The target is a cysteine-rich CPCC protein from Micromonosporaceae, and the sequence used here may be just one domain of it.

Target sequence: MSGPTGPVAAARTSGWATLAALPRLWNAAPVGEQSVPVACPCCASRTGGGTCPVCFWTDDGQTDTDADVVRGGPNGDLSLSHARLNFAVYGASHPRYQDMVRAPRPDELP

Starting binder, a 70-residue minibinder: SLREEALRLFEKLMREAMKGAAGMSPRAARAKLARVYEVFLQFLANKGLDTPELVEEVRRRFERFIREIQ

The predicted pose of the binder on its target:
């Protein structure tokens, strides 16, 4: 399946809540191969979960509904909402990661 | 107060964004600041701090920063 270059969400980076659930990729493929990689909840790049190479947020299951919660796990004292602010300002989920991150690849763009 | 802390944070982030925009075209710099402003409003909403009064004051400060960009 080609990546989602779909016209429906012209301002994809501003529509954070919907990027992880692209509806048309939910069927037809073998287990684990059917879909667009999971979008990072911090930067929206489709980096497949885990620790995002684009912003260094570690996907701990936080979503828009609990974005202000500090969970204390792999993201330490950083909430998702704070990480999103940092990404907008610094290009990373925290300024300490600015030298570790990279630009998203074309196939990682929302 | 939480209001005062939020405004201090916003001012800090705007100044950091201005530094990060050094060397950008005025249009690109304005887009970066607008993005930070949009995300900051969402941050306030996530904390339940998005009162009309604070949102309006953040908007006024945002506009002052934007006017400083050529």

The site is mostly helical. Target Leu85, Ala88, Val89 and Tyr90 form a largely nonpolar patch, bordered by Ser81, His82, Arg84, Gln98 and a loop carrying Asp64, Ala67 and Asp68. Nothing here is measured: the structures are computed, and each substitution's effect is judged from how a model rates the predicted interface. Every variant is built on, and compared with, the best design so far, called the reference.

Q: What happens with binder Glu16 to Arg and Asn46 to Leu?

A: The variant is predicted to bind much more weakly. Arg16 hydrogen-bonds to target Tyr90, where Glu16 packed. Leu46 leaves target Ser81 for Asp68, and binder Phe43 loses target His82. Leucine is a poor partner for a carboxylate, but either substitution could be responsible.

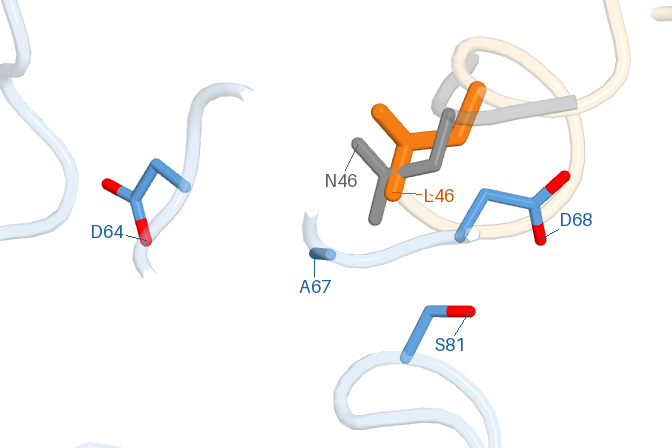
Asn46 to Leu, with the old side chain gray, the new one orange, and target Asp64, Ala67, Asp68 and Ser81 blue. The close-ups each come from a single predicted structure, whose polar contacts are dashed; the text follows the consensus of the predictions, so the two can differ.

Q: How does Arg35 to Ile, in the binder's second helix, fare?

A: Much weaker binding is predicted. Both side chains only graze target Ala88, so the contacts do not explain the drop.

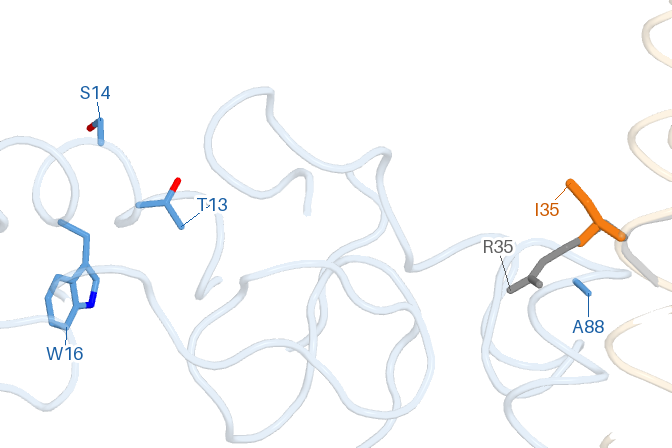
Arg35 to Ile, with target Thr13, Ser14, Trp16 and Ala88.

Q: What about Val36 to Ser with Phe40 to Trp, both in that helix?

A: This pair is predicted to bind far more weakly, and the model cannot place it reliably. Val36 covered target Ala88 and Val89, while Phe40 lay against Leu85. Serine may offer too little nonpolar surface, or tryptophan too much bulk.

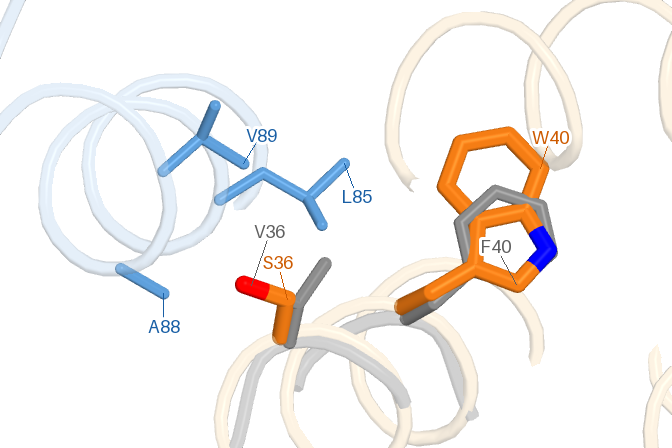
Val36 to Ser and Phe40 to Trp, overlaid on the reference pose, with target Leu85, Ala88 and Val89.

Q: And Arg35 to Met?

A: Predicted binding is much weaker, even though methionine packs against target Ala88, which arginine hardly reached. Both replacements here remove a positive charge, so that charge may matter in a way the contacts do not reveal.

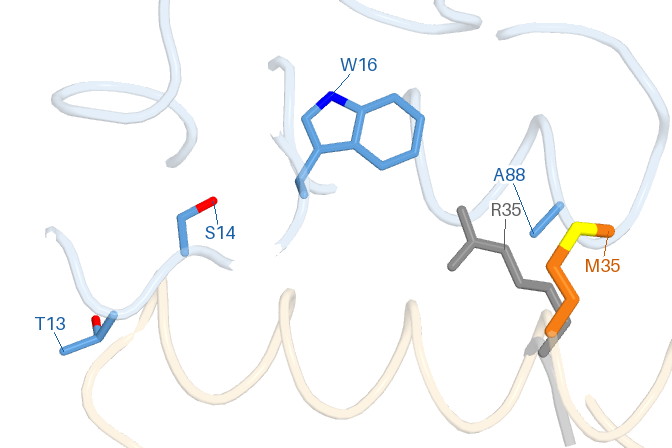
Arg35 to Met, with target Thr13, Ser14, Trp16 and Ala88.

Q: What follows from Phe40 to His plus Lys47 to Met?

A: The design is expected to bind much more weakly, with no dependable placement. Histidine is a more polar partner for target Leu85, and methionine cannot form lysine's salt bridge to target Asp68. Either loss could matter.

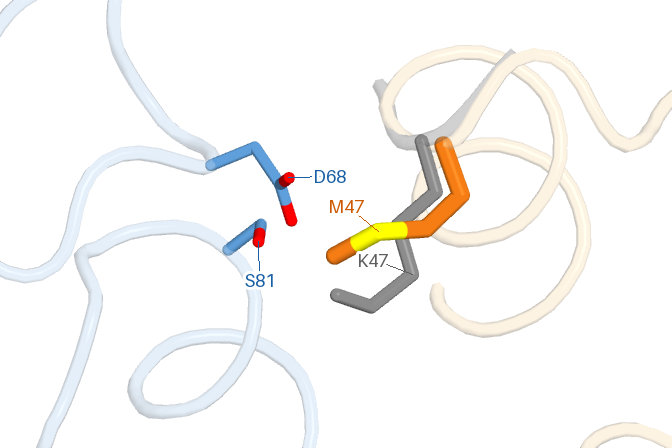
Lys47 to Met, overlaid on the reference pose, with target Asp68 and Ser81.

Q: Suppose Leu13 to Asp, in the first helix, joins Arg59 to Leu, in the third?

A: Binding is predicted to weaken sharply, and the pose becomes uncertain. Leu13 rested on target Leu85 and Val89, whereas Arg59 had no consistent contact. A charge against nonpolar residues is the likelier culprit, though it is not tested separately.

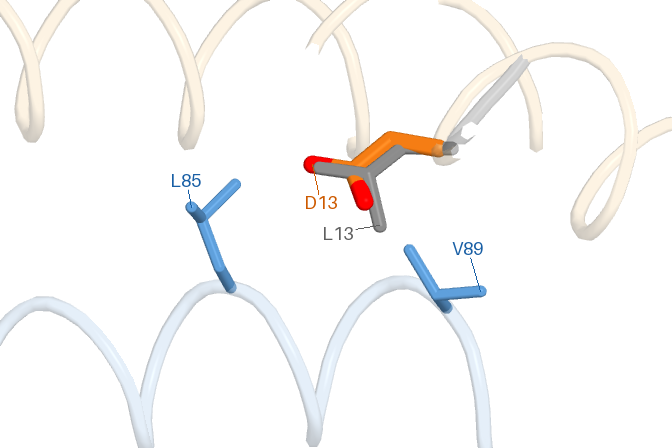
Leu13 to Asp, overlaid on the reference pose, with target Leu85 and Val89.

Q: How does Val36 to Ser do alongside Asn46 to Gln?

A: The prediction is far weaker binding, without a trustworthy pose. Asn46 sat against target Ser81, and glutamine keeps its amide on a longer arm. Both variants containing Ser36 fare badly, which suggests, without proving, that target Ala88 and Val89 need a nonpolar neighbor.

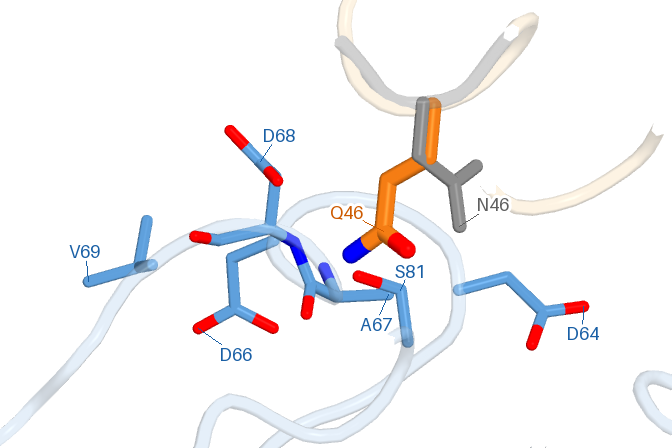
Asn46 to Gln, overlaid on the reference pose, with target Ser81 and loop residues including Asp64 and Asp68.

Q: What does Glu16 to Met do in the first helix?

A: It is predicted to bind more weakly. Methionine lies against target Tyr90 just as glutamate did, so a more hydrophobic side chain finds no new partner. The contacts leave the decline unexplained.

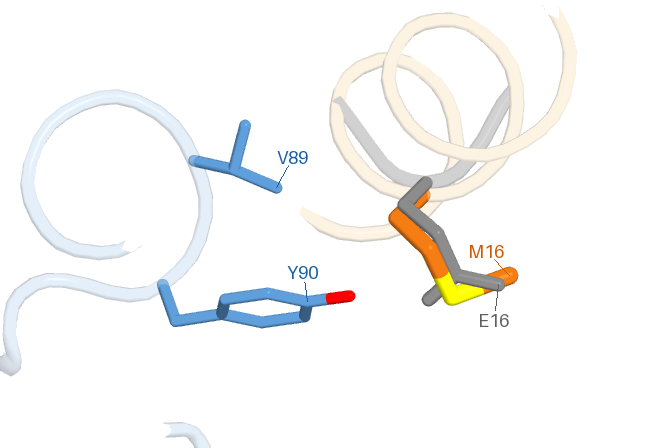
Glu16 to Met, with target Val89 and Tyr90.

Q: And Lys47 to Trp, near the end of the second helix?

A: The modelled binding is much weaker, and no pose is convincing. Lysine both packed against target Asp68 and paired with its charge. Tryptophan is bulky and neutral, probably a poor match for this acidic loop.

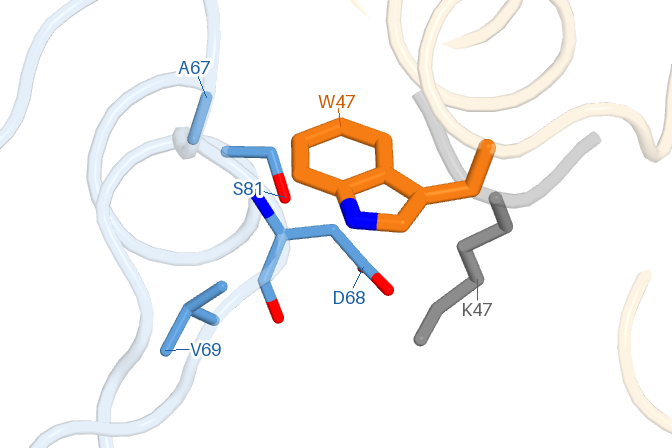
Lys47 to Trp, overlaid on the reference pose, with target Ala67, Asp68, Val69 and Ser81.

Q: What comes of Lys32 to Glu with Val39 to Phe?

A: Together they are predicted to bind much more weakly, leaving the placement in doubt. Lys32 hydrogen-bonded to the backbone of target Val89, a donor role glutamate cannot fill. Val39 nestled among target Arg84, Leu85 and Ala88, where a ring may not fit. This variant cannot separate the two effects.

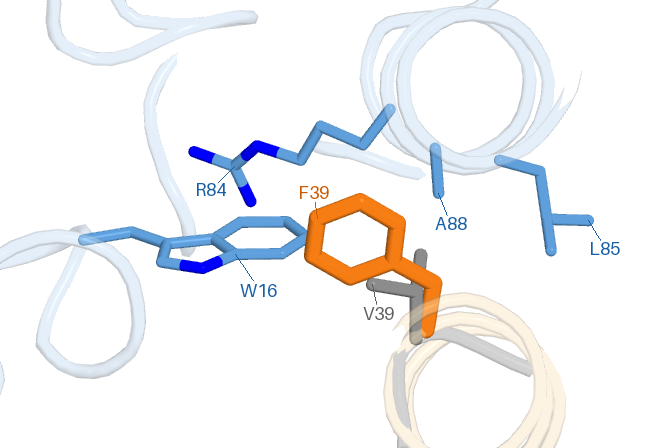
Val39 to Phe, overlaid on the reference pose, with target Trp16, Arg84, Leu85 and Ala88.

Q: What about Val39 to Thr?

A: Predicted binding is essentially unchanged, and the reference stays. Threonine keeps target Arg84 and Leu85 but loses Ala88. Its branched shape resembles valine's, suggesting that shape matters more here than being strictly nonpolar.

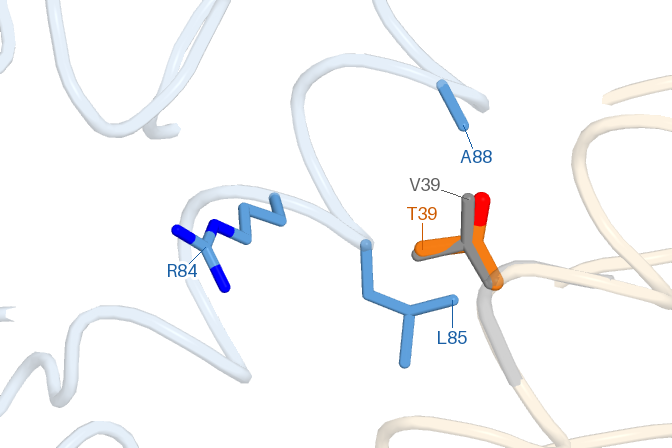
Val39 to Thr, with the old binder overlaid on the new pose, beside target Arg84, Leu85 and Ala88.

Q: How do Glu16 to Ile and Lys47 to Tyr fare together?

A: They are predicted to bind more weakly. Ile16 keeps target Tyr90 and adds Val89. Tyr47 still packs against target Asp68 and hydrogen-bonds to its backbone and to Ser79, while binder Asn46 gains a hydrogen bond to target Ser81. These additions may not repay the lost salt bridge, although position 16 could also account for the decline.

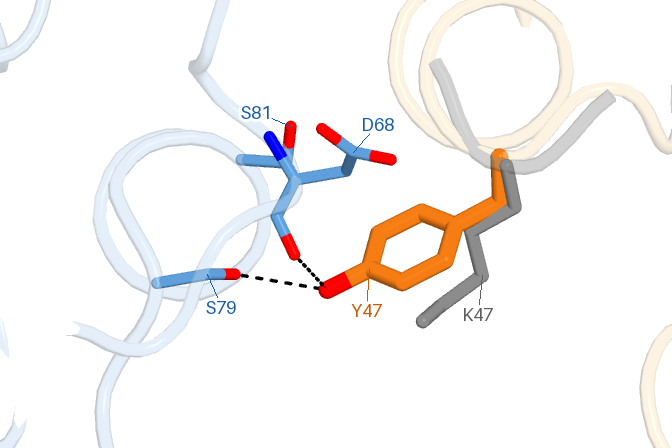
Lys47 to Tyr, with target Asp68, Ser79 and Ser81.

Q: What happens with Leu13 to Val and Phe43 to Tyr?

A: The variant is predicted to bind much more tightly and becomes the reference, carrying both substitutions forward. Val13 keeps target Leu85 and Val89, and Tyr43, in the second helix, keeps Ser81, His82 and Leu85. With identical partners, the contacts do not explain the gain. Valine might fit more snugly, or tyrosine's hydroxyl might suit the polar border, but neither can be credited alone.

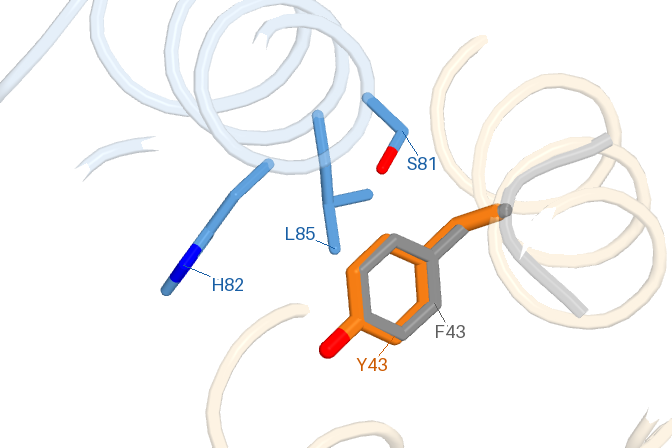
Phe43 to Tyr, with target Ser81, His82 and Leu85.

Q: On this reference, what does Phe40 to Asp do?

A: Far weaker binding is expected. Phenylalanine packed against target Leu85, which aspartate scarcely reaches. A short, charged side chain presumably leaves a gap in the nonpolar center.

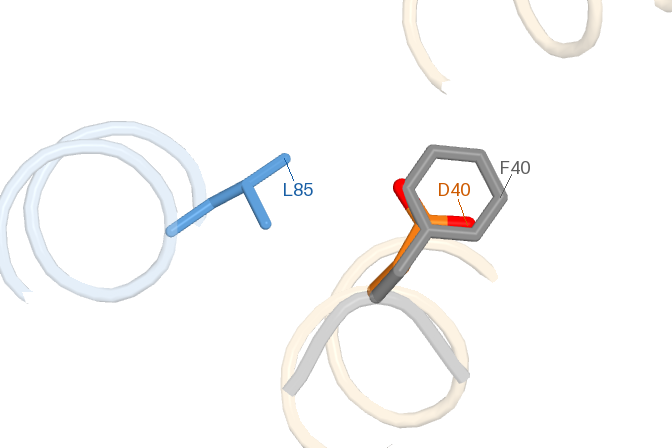
Phe40 to Asp, with target Leu85.

Q: And Val39 to Phe by itself?

A: It is predicted to bind much more weakly, with no reliable pose. Binder Lys32 is intact, so phenylalanine alone is enough to cause the drop. Since threonine is tolerated, the space beside target Arg84, Leu85 and Ala88 is probably too small for a ring.

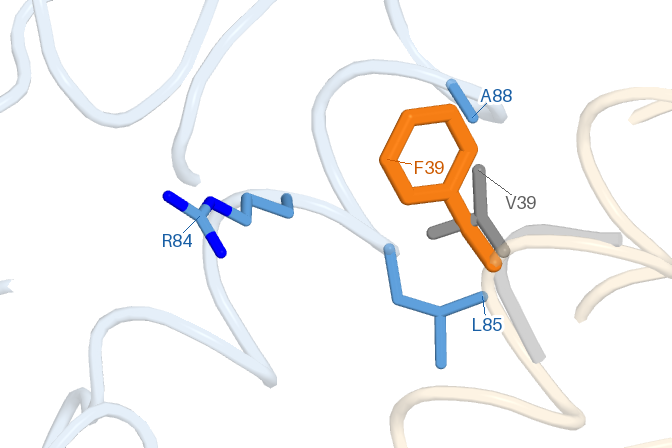
Val39 to Phe, with target Arg84, Leu85 and Ala88.

Q: What does Gly20 to Gln do in the first helix?

A: Tighter binding is predicted, and Gln20 joins the reference. Glycine made no lasting contact, whereas glutamine packs against target Val89 and Tyr90 and hydrogen-bonds to Gln98. Binder Lys32 also gains a hydrogen bond to the backbone of target Ala88. Glutamine plausibly fills unused space, and it generally favors helices more than glycine does.

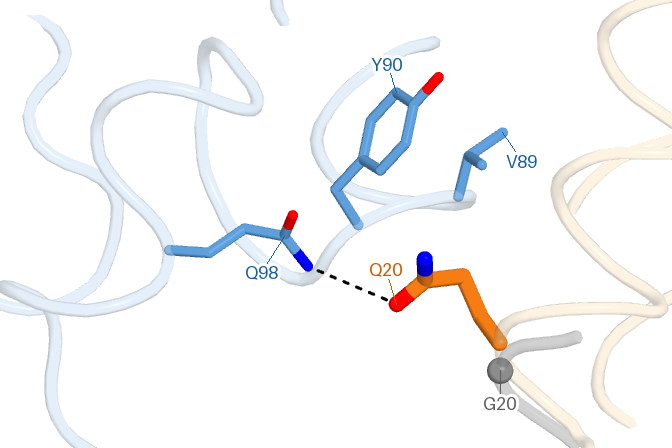
Gly20 to Gln, with target Val89, Tyr90 and Gln98.

Q: What about Val39 to Pro?

A: This variant is predicted to bind far more weakly. Proline retains only target Ala88, losing Arg84 and Leu85. Binder Gln20 trades its earlier contacts for a hydrogen bond to target Val89's backbone, while binder Leu9 and Glu16 pick up target Leu85 and Val89, respectively. Proline lacks the backbone NH a helix needs, so it may distort the second helix and shift the interface.

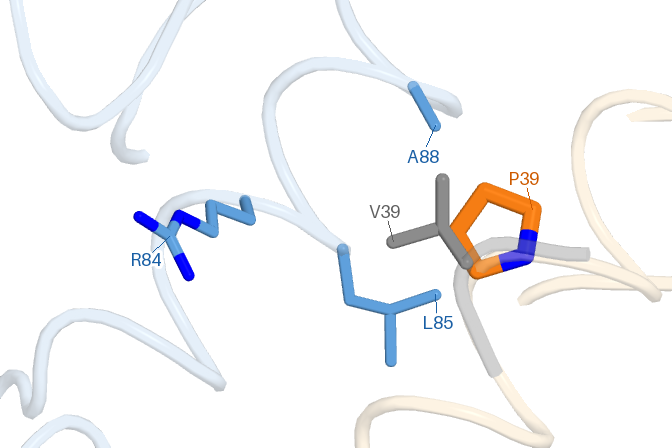
Val39 to Pro, with target Arg84, Leu85 and Ala88.

The best design overall carries Leu13 to Val, Gly20 to Gln and Phe43 to Tyr. It is predicted to bind much more tightly than the starting binder, with a confidently modelled interface.

Final sequence: SLREEALRLFEKVMREAMKQAAGMSPRAARAKLARVYEVFLQYLANKGLDTPELVEEVRRRFERFIREIQ

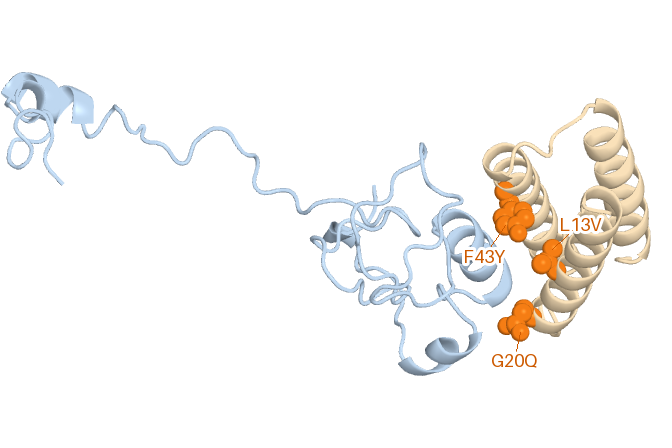
The final complex, with the target pale blue, the binder pale orange and the substituted side chains as orange spheres.

What, then, does this target want? The predictions favor nonpolar cover for target Leu85, Ala88 and Val89, supplied by binder Val13, Val36 and Phe40, with a small branched residue, valine or threonine, at binder position 39. Binder Tyr43, favored together with Val13, spans target Ser81, His82 and Leu85.

Around that center, the predictions favor polar binder residues: Glu16 against target Tyr90, Gln20 reaching Gln98, Lys32 donating hydrogen bonds to the backbone, Asn46 beside Ser81 and Lys47 paired with Asp68. Binder Arg35 is also worth keeping, despite its slight contact. They disfavor charge in the nonpolar center, a bulky ring or proline at position 39, and hydrophobic replacements for the binder's charged rim.